# Shaping a minibinder against tick salivary protein 15 Iric-2

The target is salivary protein 15 Iric-2 from the tick Ixodes ricinus. The site of interest combines one face of a helix with neighbouring loops, and the binder is a helical miniprotein of 76 residues. All structures and binding changes described here are computed predictions, not measurements.

Target sequence: ASTGKNPVGDAPNGKKNNITFNFPPYVPNHHAFASSLWKLCEESTPKPEMKIVDSRTTYTRRINDLQVNFKDCTFLCKRRFDNVTLDLPKNTPCGPKNQTCENKDQCVPHIPGC

Starting binder: QKSLRERLRRYLRYYKQFRRQFRPSMSAREALQMFLMFFVDDDELELRVERVIRRYIRRQERLGSSGGGARAFLLQ

Predicted structure:
């Protein structure tokens, strides 16, 4: 629904492209965390029946930092012919009160400001 | 609606911002790999973005080797 009264003139001038990771604030080093997910995703192997053709065609795997699941301690690694859900490292913080993925029962979903 | 050339310039600008935030812990080529993984969501565009940024990286490596002794070079 169109609830705004202002014209959209501010959108092009006031918008900044956000080139930072969207991890929760309780993750202490966003660069290091992203690097660990990058390596886990790159090191994951495709299922044998989905073998990539023996060509030089490369495909950059993808991670969406908005879709990391801190409640379940998983993230999605998007690969060329499939997607795989991978576990976060066990020492990953998963809540604001020192919860970690080692004790998933204590993890809470990340909720953007309510 | 944006032309391809303009989109590629924007991605190069985004890459430069990304790399600057994470120096010196990340090489330019590592930063490119992570940038493509996290911030480029268009499969058709991805190869072109990679090529543009690799060309930029090669230019910077040449400038650093020939003119990198000046005070403007701090941590490259």
């Amino acid at each position: 629904a169109s609830t705004g009264k202002n014209p959209v003139g501010d959108a092009p001038n006031g918008k900044k492209n956000n080139i930072t990771f969207n991890f929760p604030p309780y993750v202490p080093n966003h660069h290091a965390f992203a690097s660990s997910l990058w390596k886990l995703c790159e090191e994951s192997t495709p299922k044998p029946e989905m073998k990539i053709v023996d060509s030089r065609t490369t495909y950059t795997r993808r991670i969406n930092d908005l879709q990391v699941n801190f409640k379940d301690c998983t993230f999605l690694c998007k690969r060329r012919f499939d997607n795989v859900t991978l576990d976060l490292p066990k020492n990953t913080p998963c809540g604001p009160k020192n919860q970690t993925c080692e004790n998933k029962d204590q993890c809470v979903p990340h909720i953007p400001g309510c | 609606q944006k032309s391809l050339r303009e989109r590629l310039r924007r991605y190069l600008r985004y890459y430069k911002q990304f790399r600057r935030q994470f120096r010196p812990s990340m090489s330019a080529r590592e930063a490119l790999q992570m940038f493509l993984m996290f911030f480029v969501d268009d499969d058709e565009l991805e190869l072109r973005v990679e090529r543009v940024i690799r060309r930029y990286i090669r230019r910077q490596e040449r400038l650093g080797s020939s003119g990198g002794g000046a005070r403007a070079f701090l941590l490259q």

Initially, binder helix 1 rests against target N17, I19 and F21, helix 2 spans target I19, F21, A34, W38 and I63, and helix 3 meets target T60 and R62. Each variant is built on and compared with the reference, the best design so far. Edits always refer to the binder.

## Helix 2 and the binder's loops

S25A removes a hydroxyl from a loop serine that only grazes target H31. The predicted effect on binding is negative. The variant cannot be placed reliably on the target, and so slight a contact does not explain why; the serine may help shape its loop.

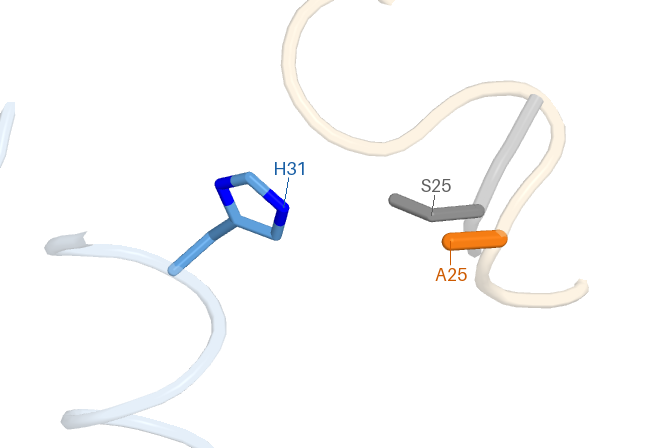
S25A beside target H31, with the old side chain in gray, the new one in orange and the target residue in blue. Only one of the repeated predictions is pictured each time, with dashes for its possible hydrogen bonds; the discussion ignores those that don't recur across predictions.

F35W enlarges a helix 2 ring that lies against target I19. With this edit, the binder is predicted to bind less avidly. No dependable binding mode emerges, possibly because the indole is too bulky for the space.

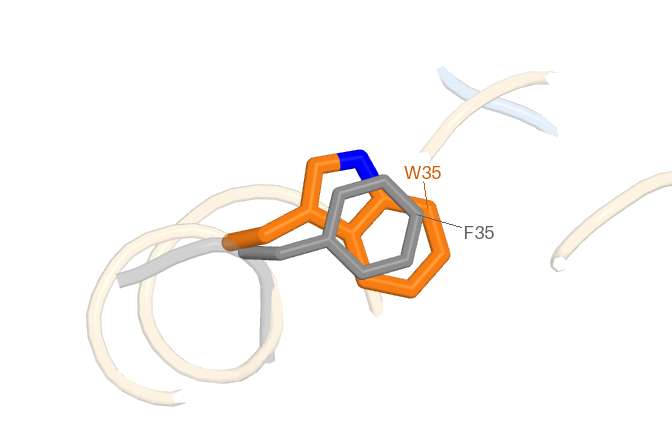
F35W, with the old binder laid onto the new pose and no target residue near enough to draw.

Q33S+S65G shortens a glutamine resting on target W38 and removes a loop side chain with no lasting target contact. The computed verdict is probably unfavorable. Binder S33 hydrogen-bonds to target W38, but the binder shifts and its M37 loses a backbone hydrogen bond to target I63. The pair alone cannot show which edit matters.

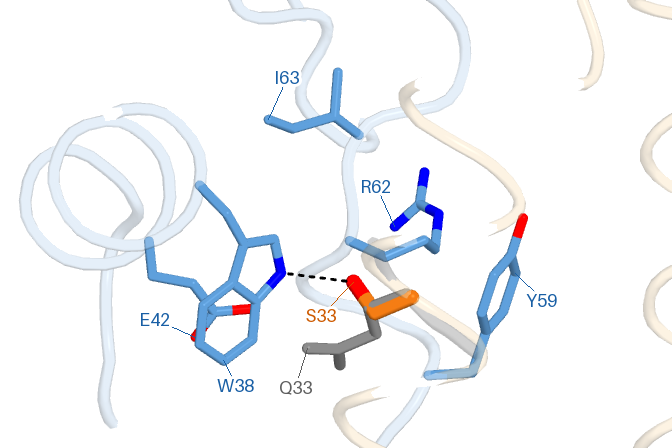
Q33S near target W38, E42, R62 and I63, with the old binder laid onto the new pose.

M37Q replaces a methionine that nestles among target W38, C41, E42 and R61 to I63. Next to the reference, this variant is predicted to bind worse. Its position on the target is uncertain; a long side chain ending in an amide may be hard to bury here without suitable hydrogen-bond partners.

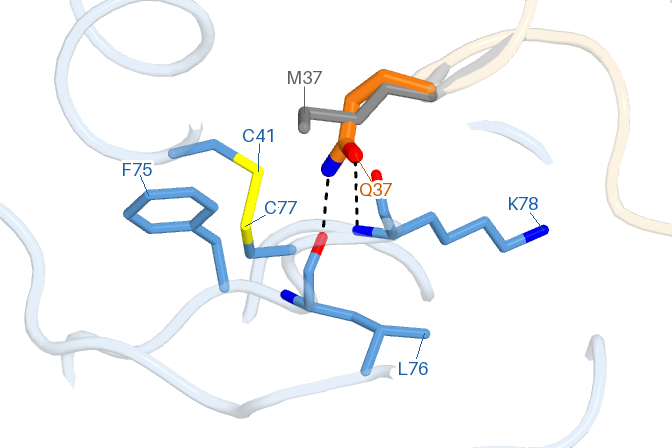
M37Q near target C41 and F75 to K78, with the old binder laid onto the new pose.

M34Y+F39Y alters a methionine lying on target A34, S35 and W38 and a phenylalanine covering target I19, T20 and F21. The result is expected to be a far looser binder than the reference. No reliable pose is found. Added bulk or buried hydroxyls could be responsible, although neither edit is isolated.

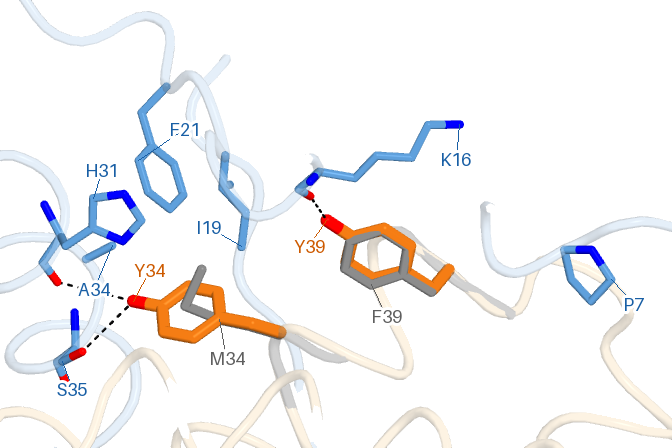
M34Y+F39Y near target I19, F21, A34 and S35, with the old binder laid onto the new pose.

E30W puts an indole in place of a glutamate that leans on target W38. The modelled effect on binding is strongly negative. The binder has no well-defined placement, suggesting that a large ring crowds the target tryptophan instead of stacking with it. The starting design remains the reference.

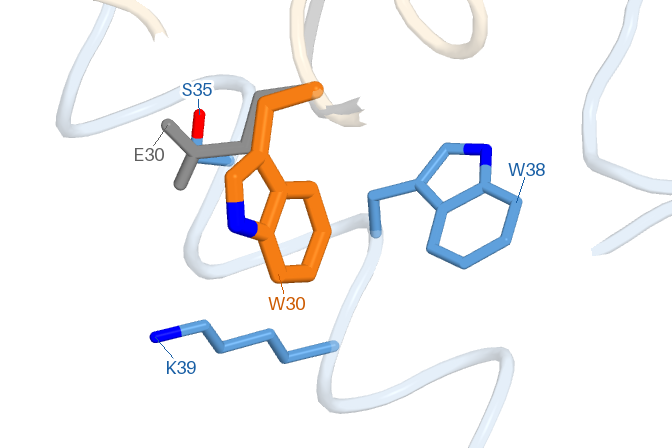
E30W near target S35, W38 and K39, with the old binder laid onto the new pose.

## The amino-terminal edge and the aromatic centre

K2L replaces a lysine near the binder's amino terminus that has no persistent target partner. With K2L, the binder is predicted to bind much as before. The leucine reaches target D10 and backbone hydrogen bonds form with target N13, while binder V40 loses its bond to target R62. These changes may offset one another.

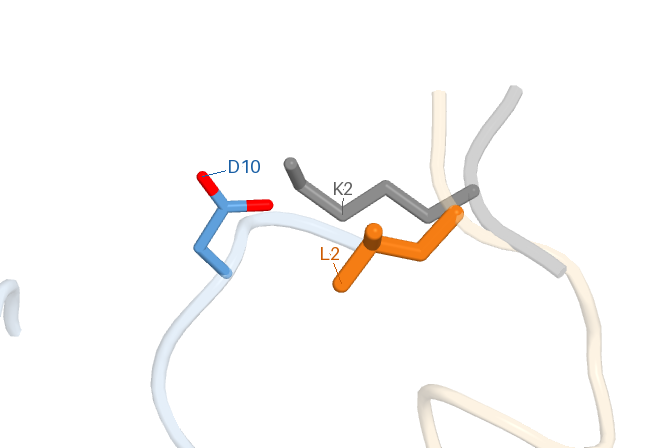
K2L beside target D10.

R10T shortens a helix 1 arginine that just brushes target N17. The computed verdict is neutral. The threonine hydrogen-bonds to target N13 in a shifted pose, and binder V40 again releases target R62, apparently an even exchange.

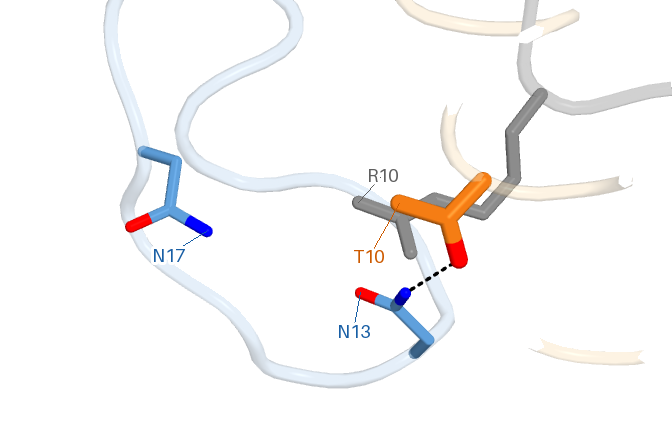
R10T with target N13 and N17.

F38W enlarges a phenylalanine seated among target F21, A34, I63 and D65. Next to the reference, the variant probably binds worse in the prediction. The indole reaches further, to target F23, L37 and V68, but the binder moves and its M37 loses hold of target R62 and I63. Extra local packing may come at the expense of the neighbouring fit.

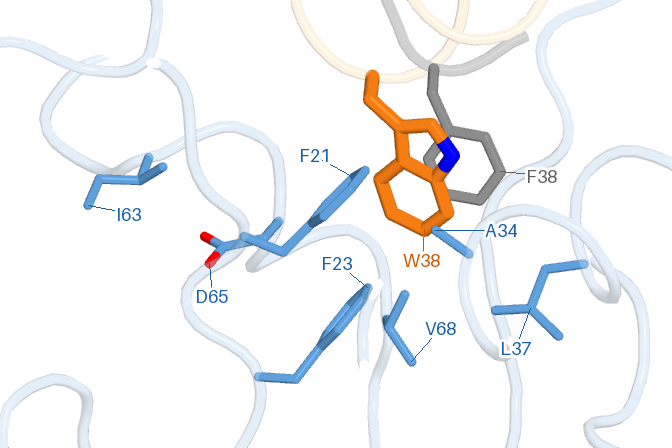
F38W among target F21, F23, A34, L37, I63, D65 and V68.

Q33S, now alone, trims the glutamine lying against target W38. The result is predicted to be about as tight a binder as the reference. The serine hydrogen-bonds to target W38 and E42, perhaps compensating for a shift that breaks the backbone bond to target I63. The probable loss with Q33S+S65G may therefore involve the glycine.

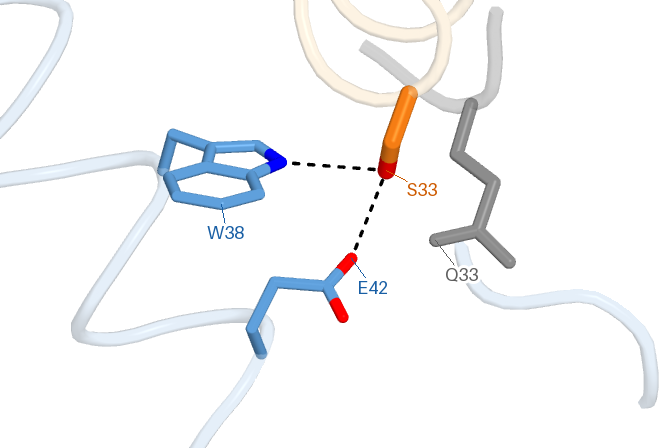
Q33S with target W38 and E42.

Y14I substitutes a branched aliphatic side chain for a helix 1 tyrosine touching target N17 and I19. The predicted effect is probably negative. Isoleucine keeps target I19 and adds target V8, but the pose moves, separating binder F18 from target F21, which may cost more than is gained. None of the edits so far is retained.

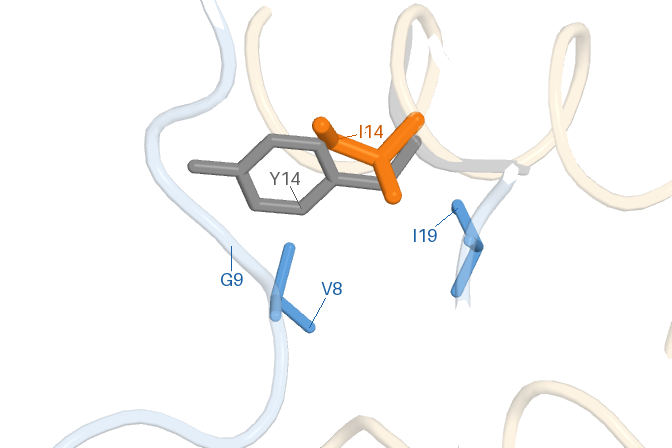
Y14I near target V8, G9 and I19, with the old binder laid onto the new pose.

## Around target F21, H31 and the R62 loop

F22M+E46A changes a loop phenylalanine that contacts target F21 and H31 and a helix 3 glutamate hydrogen-bonded to target T60. With this pair, the binder is predicted to bind far more avidly, and it becomes the reference. The methionine stays on target H31, while the alanine only skims target R62. These reduced contacts do not explain the gain, and neither edit can be credited separately.

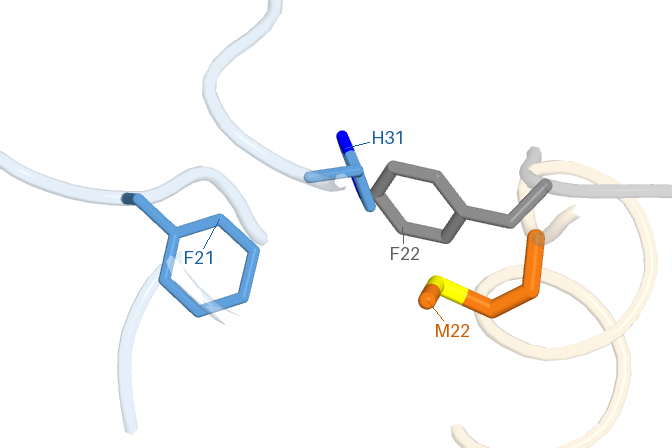
F22M with target F21 and H31.

F39Q replaces a ring that, in the new reference, lies against target N6, I19 and F21. The computed verdict is strongly unfavorable. The glutamine hydrogen-bonds to the backbone of target G9 instead, and contacts with target H31 and W38 are lost elsewhere. The nonpolar patch at target I19 and F21 appears to need a hydrophobic cover.

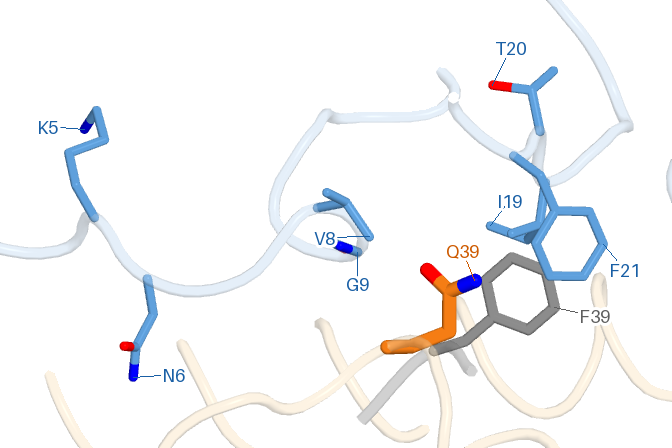
F39Q near target N6, G9, I19 and F21.

M37S shortens the methionine lodged between target W38, C41, E42 and R61 to I63. Next to the reference, the variant is predicted to bind slightly better, and the edit is carried forward. Serine gives up that packing but keeps the backbone bond to target I63 and adds a hydrogen bond to the backbone of target R61. Given the earlier glutamine result, polarity alone seems insufficient; a short reach to the loop backbone may be what counts.

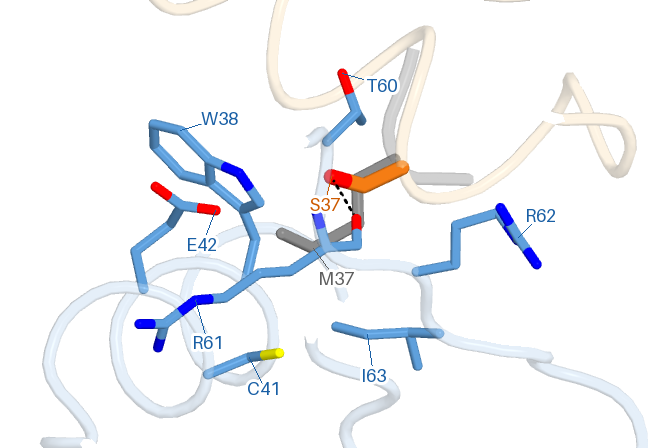
M37S among target W38, C41, E42 and T60 to I63.

## Helix 1 and neighbouring contacts

Q21F replaces a glutamine that hydrogen-bonds to target H31 and the backbone of target I19. The result is expected to bind about as tightly as the reference, which stands. The ring rests on target H31, and this packing, with new contacts along helix 1, may make up for the lost hydrogen bonds.

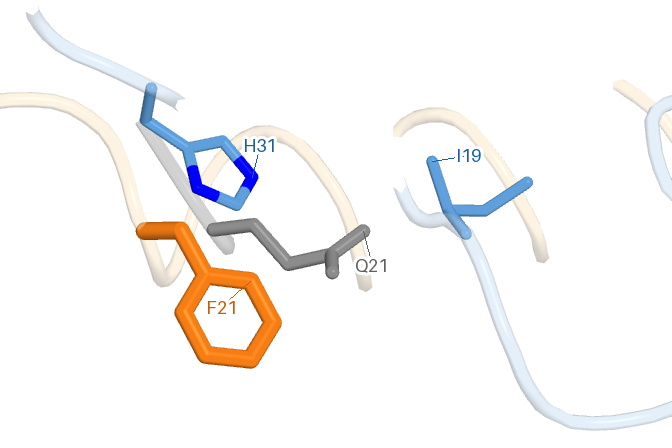
Q21F with target I19 and H31.

Y11M exchanges a tyrosine in only marginal contact with target V8 and G9. The predicted effect is neutral, and the edit is not kept. Methionine settles against target V8, a peripheral contact that seems to add little.

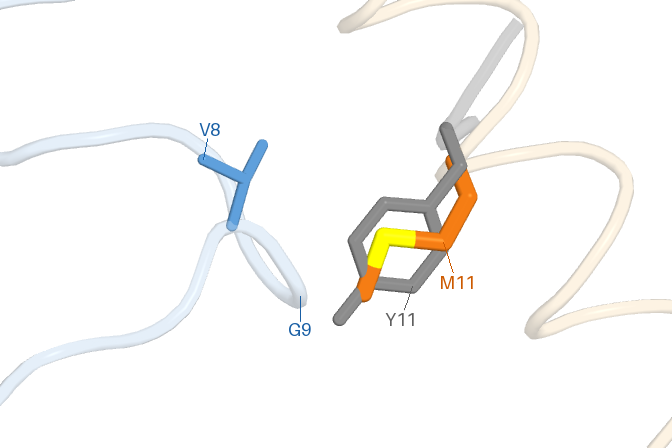
Y11M with target V8 and G9.

Y14D places a short acidic side chain where the tyrosine leans on target I19. With Y14D, the binder is predicted to bind slightly more avidly, and it becomes the reference. The aspartate touches target P7 and I19, while binder Q17 and Q21 gain contacts with target N18. Removing the ring may let the helix settle against this loop, although isoleucine's probable loss in an earlier background suggests that smaller size is not enough.

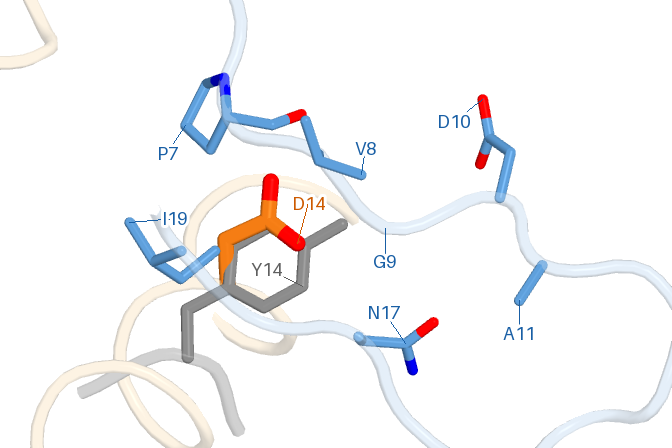
Y14D near target P7 to A11, N17 and I19.

R19Y+S37M changes a helix 1 arginine with no stable target contact and restores methionine in place of the serine bonded to the backbone of target R61 and I63. The computed verdict is strongly unfavorable. The binder slides, its M37 pairs with the backbone of target L66 instead, and binder Q21 and E30 leave target H31 and W38, respectively. The longer side chain may force this change of register, but a contribution from R19Y cannot be excluded.

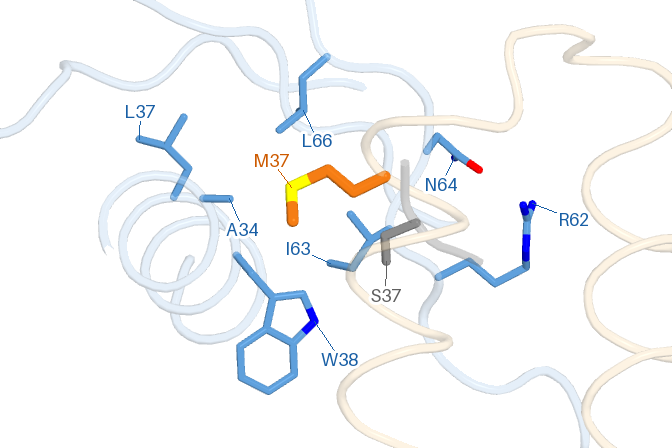
S37M among target W38, R62, I63 and L66.

## The interface as a whole

The best design carries Y14D+F22M+M37S+E46A. It is predicted to bind far better than the starting design, and its interface is modelled with confidence.

Final binder: QKSLRERLRRYLRDYKQFRRQMRPSMSAREALQMFLSFFVDDDELALRVERVIRRYIRRQERLGSSGGGARAFLLQ

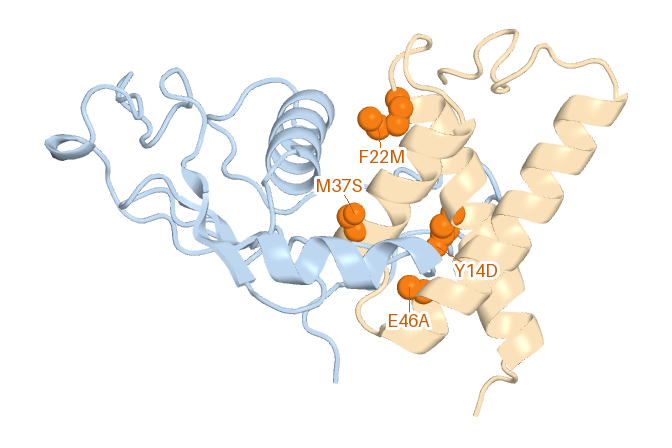
The final complex, with the target in pale blue, the binder in pale orange and side chains that differ from the start as orange spheres.

The predictions favor a hydrophobic centre of closely matched size: binder M34 against target A34, S35 and W38, and phenylalanines at binder positions 18, 38 and 39 around target I19, F21 and I63. Beside it, they slightly favor serine at binder position 37, bonded to the target loop backbone, and aspartate at position 14. Methionine at 22 and alanine at 46 give the largest predicted gain and are supported only as a pair. The rim is polar, with binder R10 and R13 pairing with target D10, binder Q17 and Q21 bonding to target N18 and H31, and binder D43 pairing with target R62.

Binder positions 2, 10, 11, 21 and 33 tolerate the single substitutions tried. The predictions disfavor tryptophan at binder positions 30, 35 and probably 38, glutamine at 37 or 39, alanine at 25 and probably isoleucine at 14, as well as the pairs M34Y+F39Y, R19Y+S37M and probably Q33S+S65G. Overall, they favor keeping the nonpolar patch covered without adding bulk to the centre of the interface.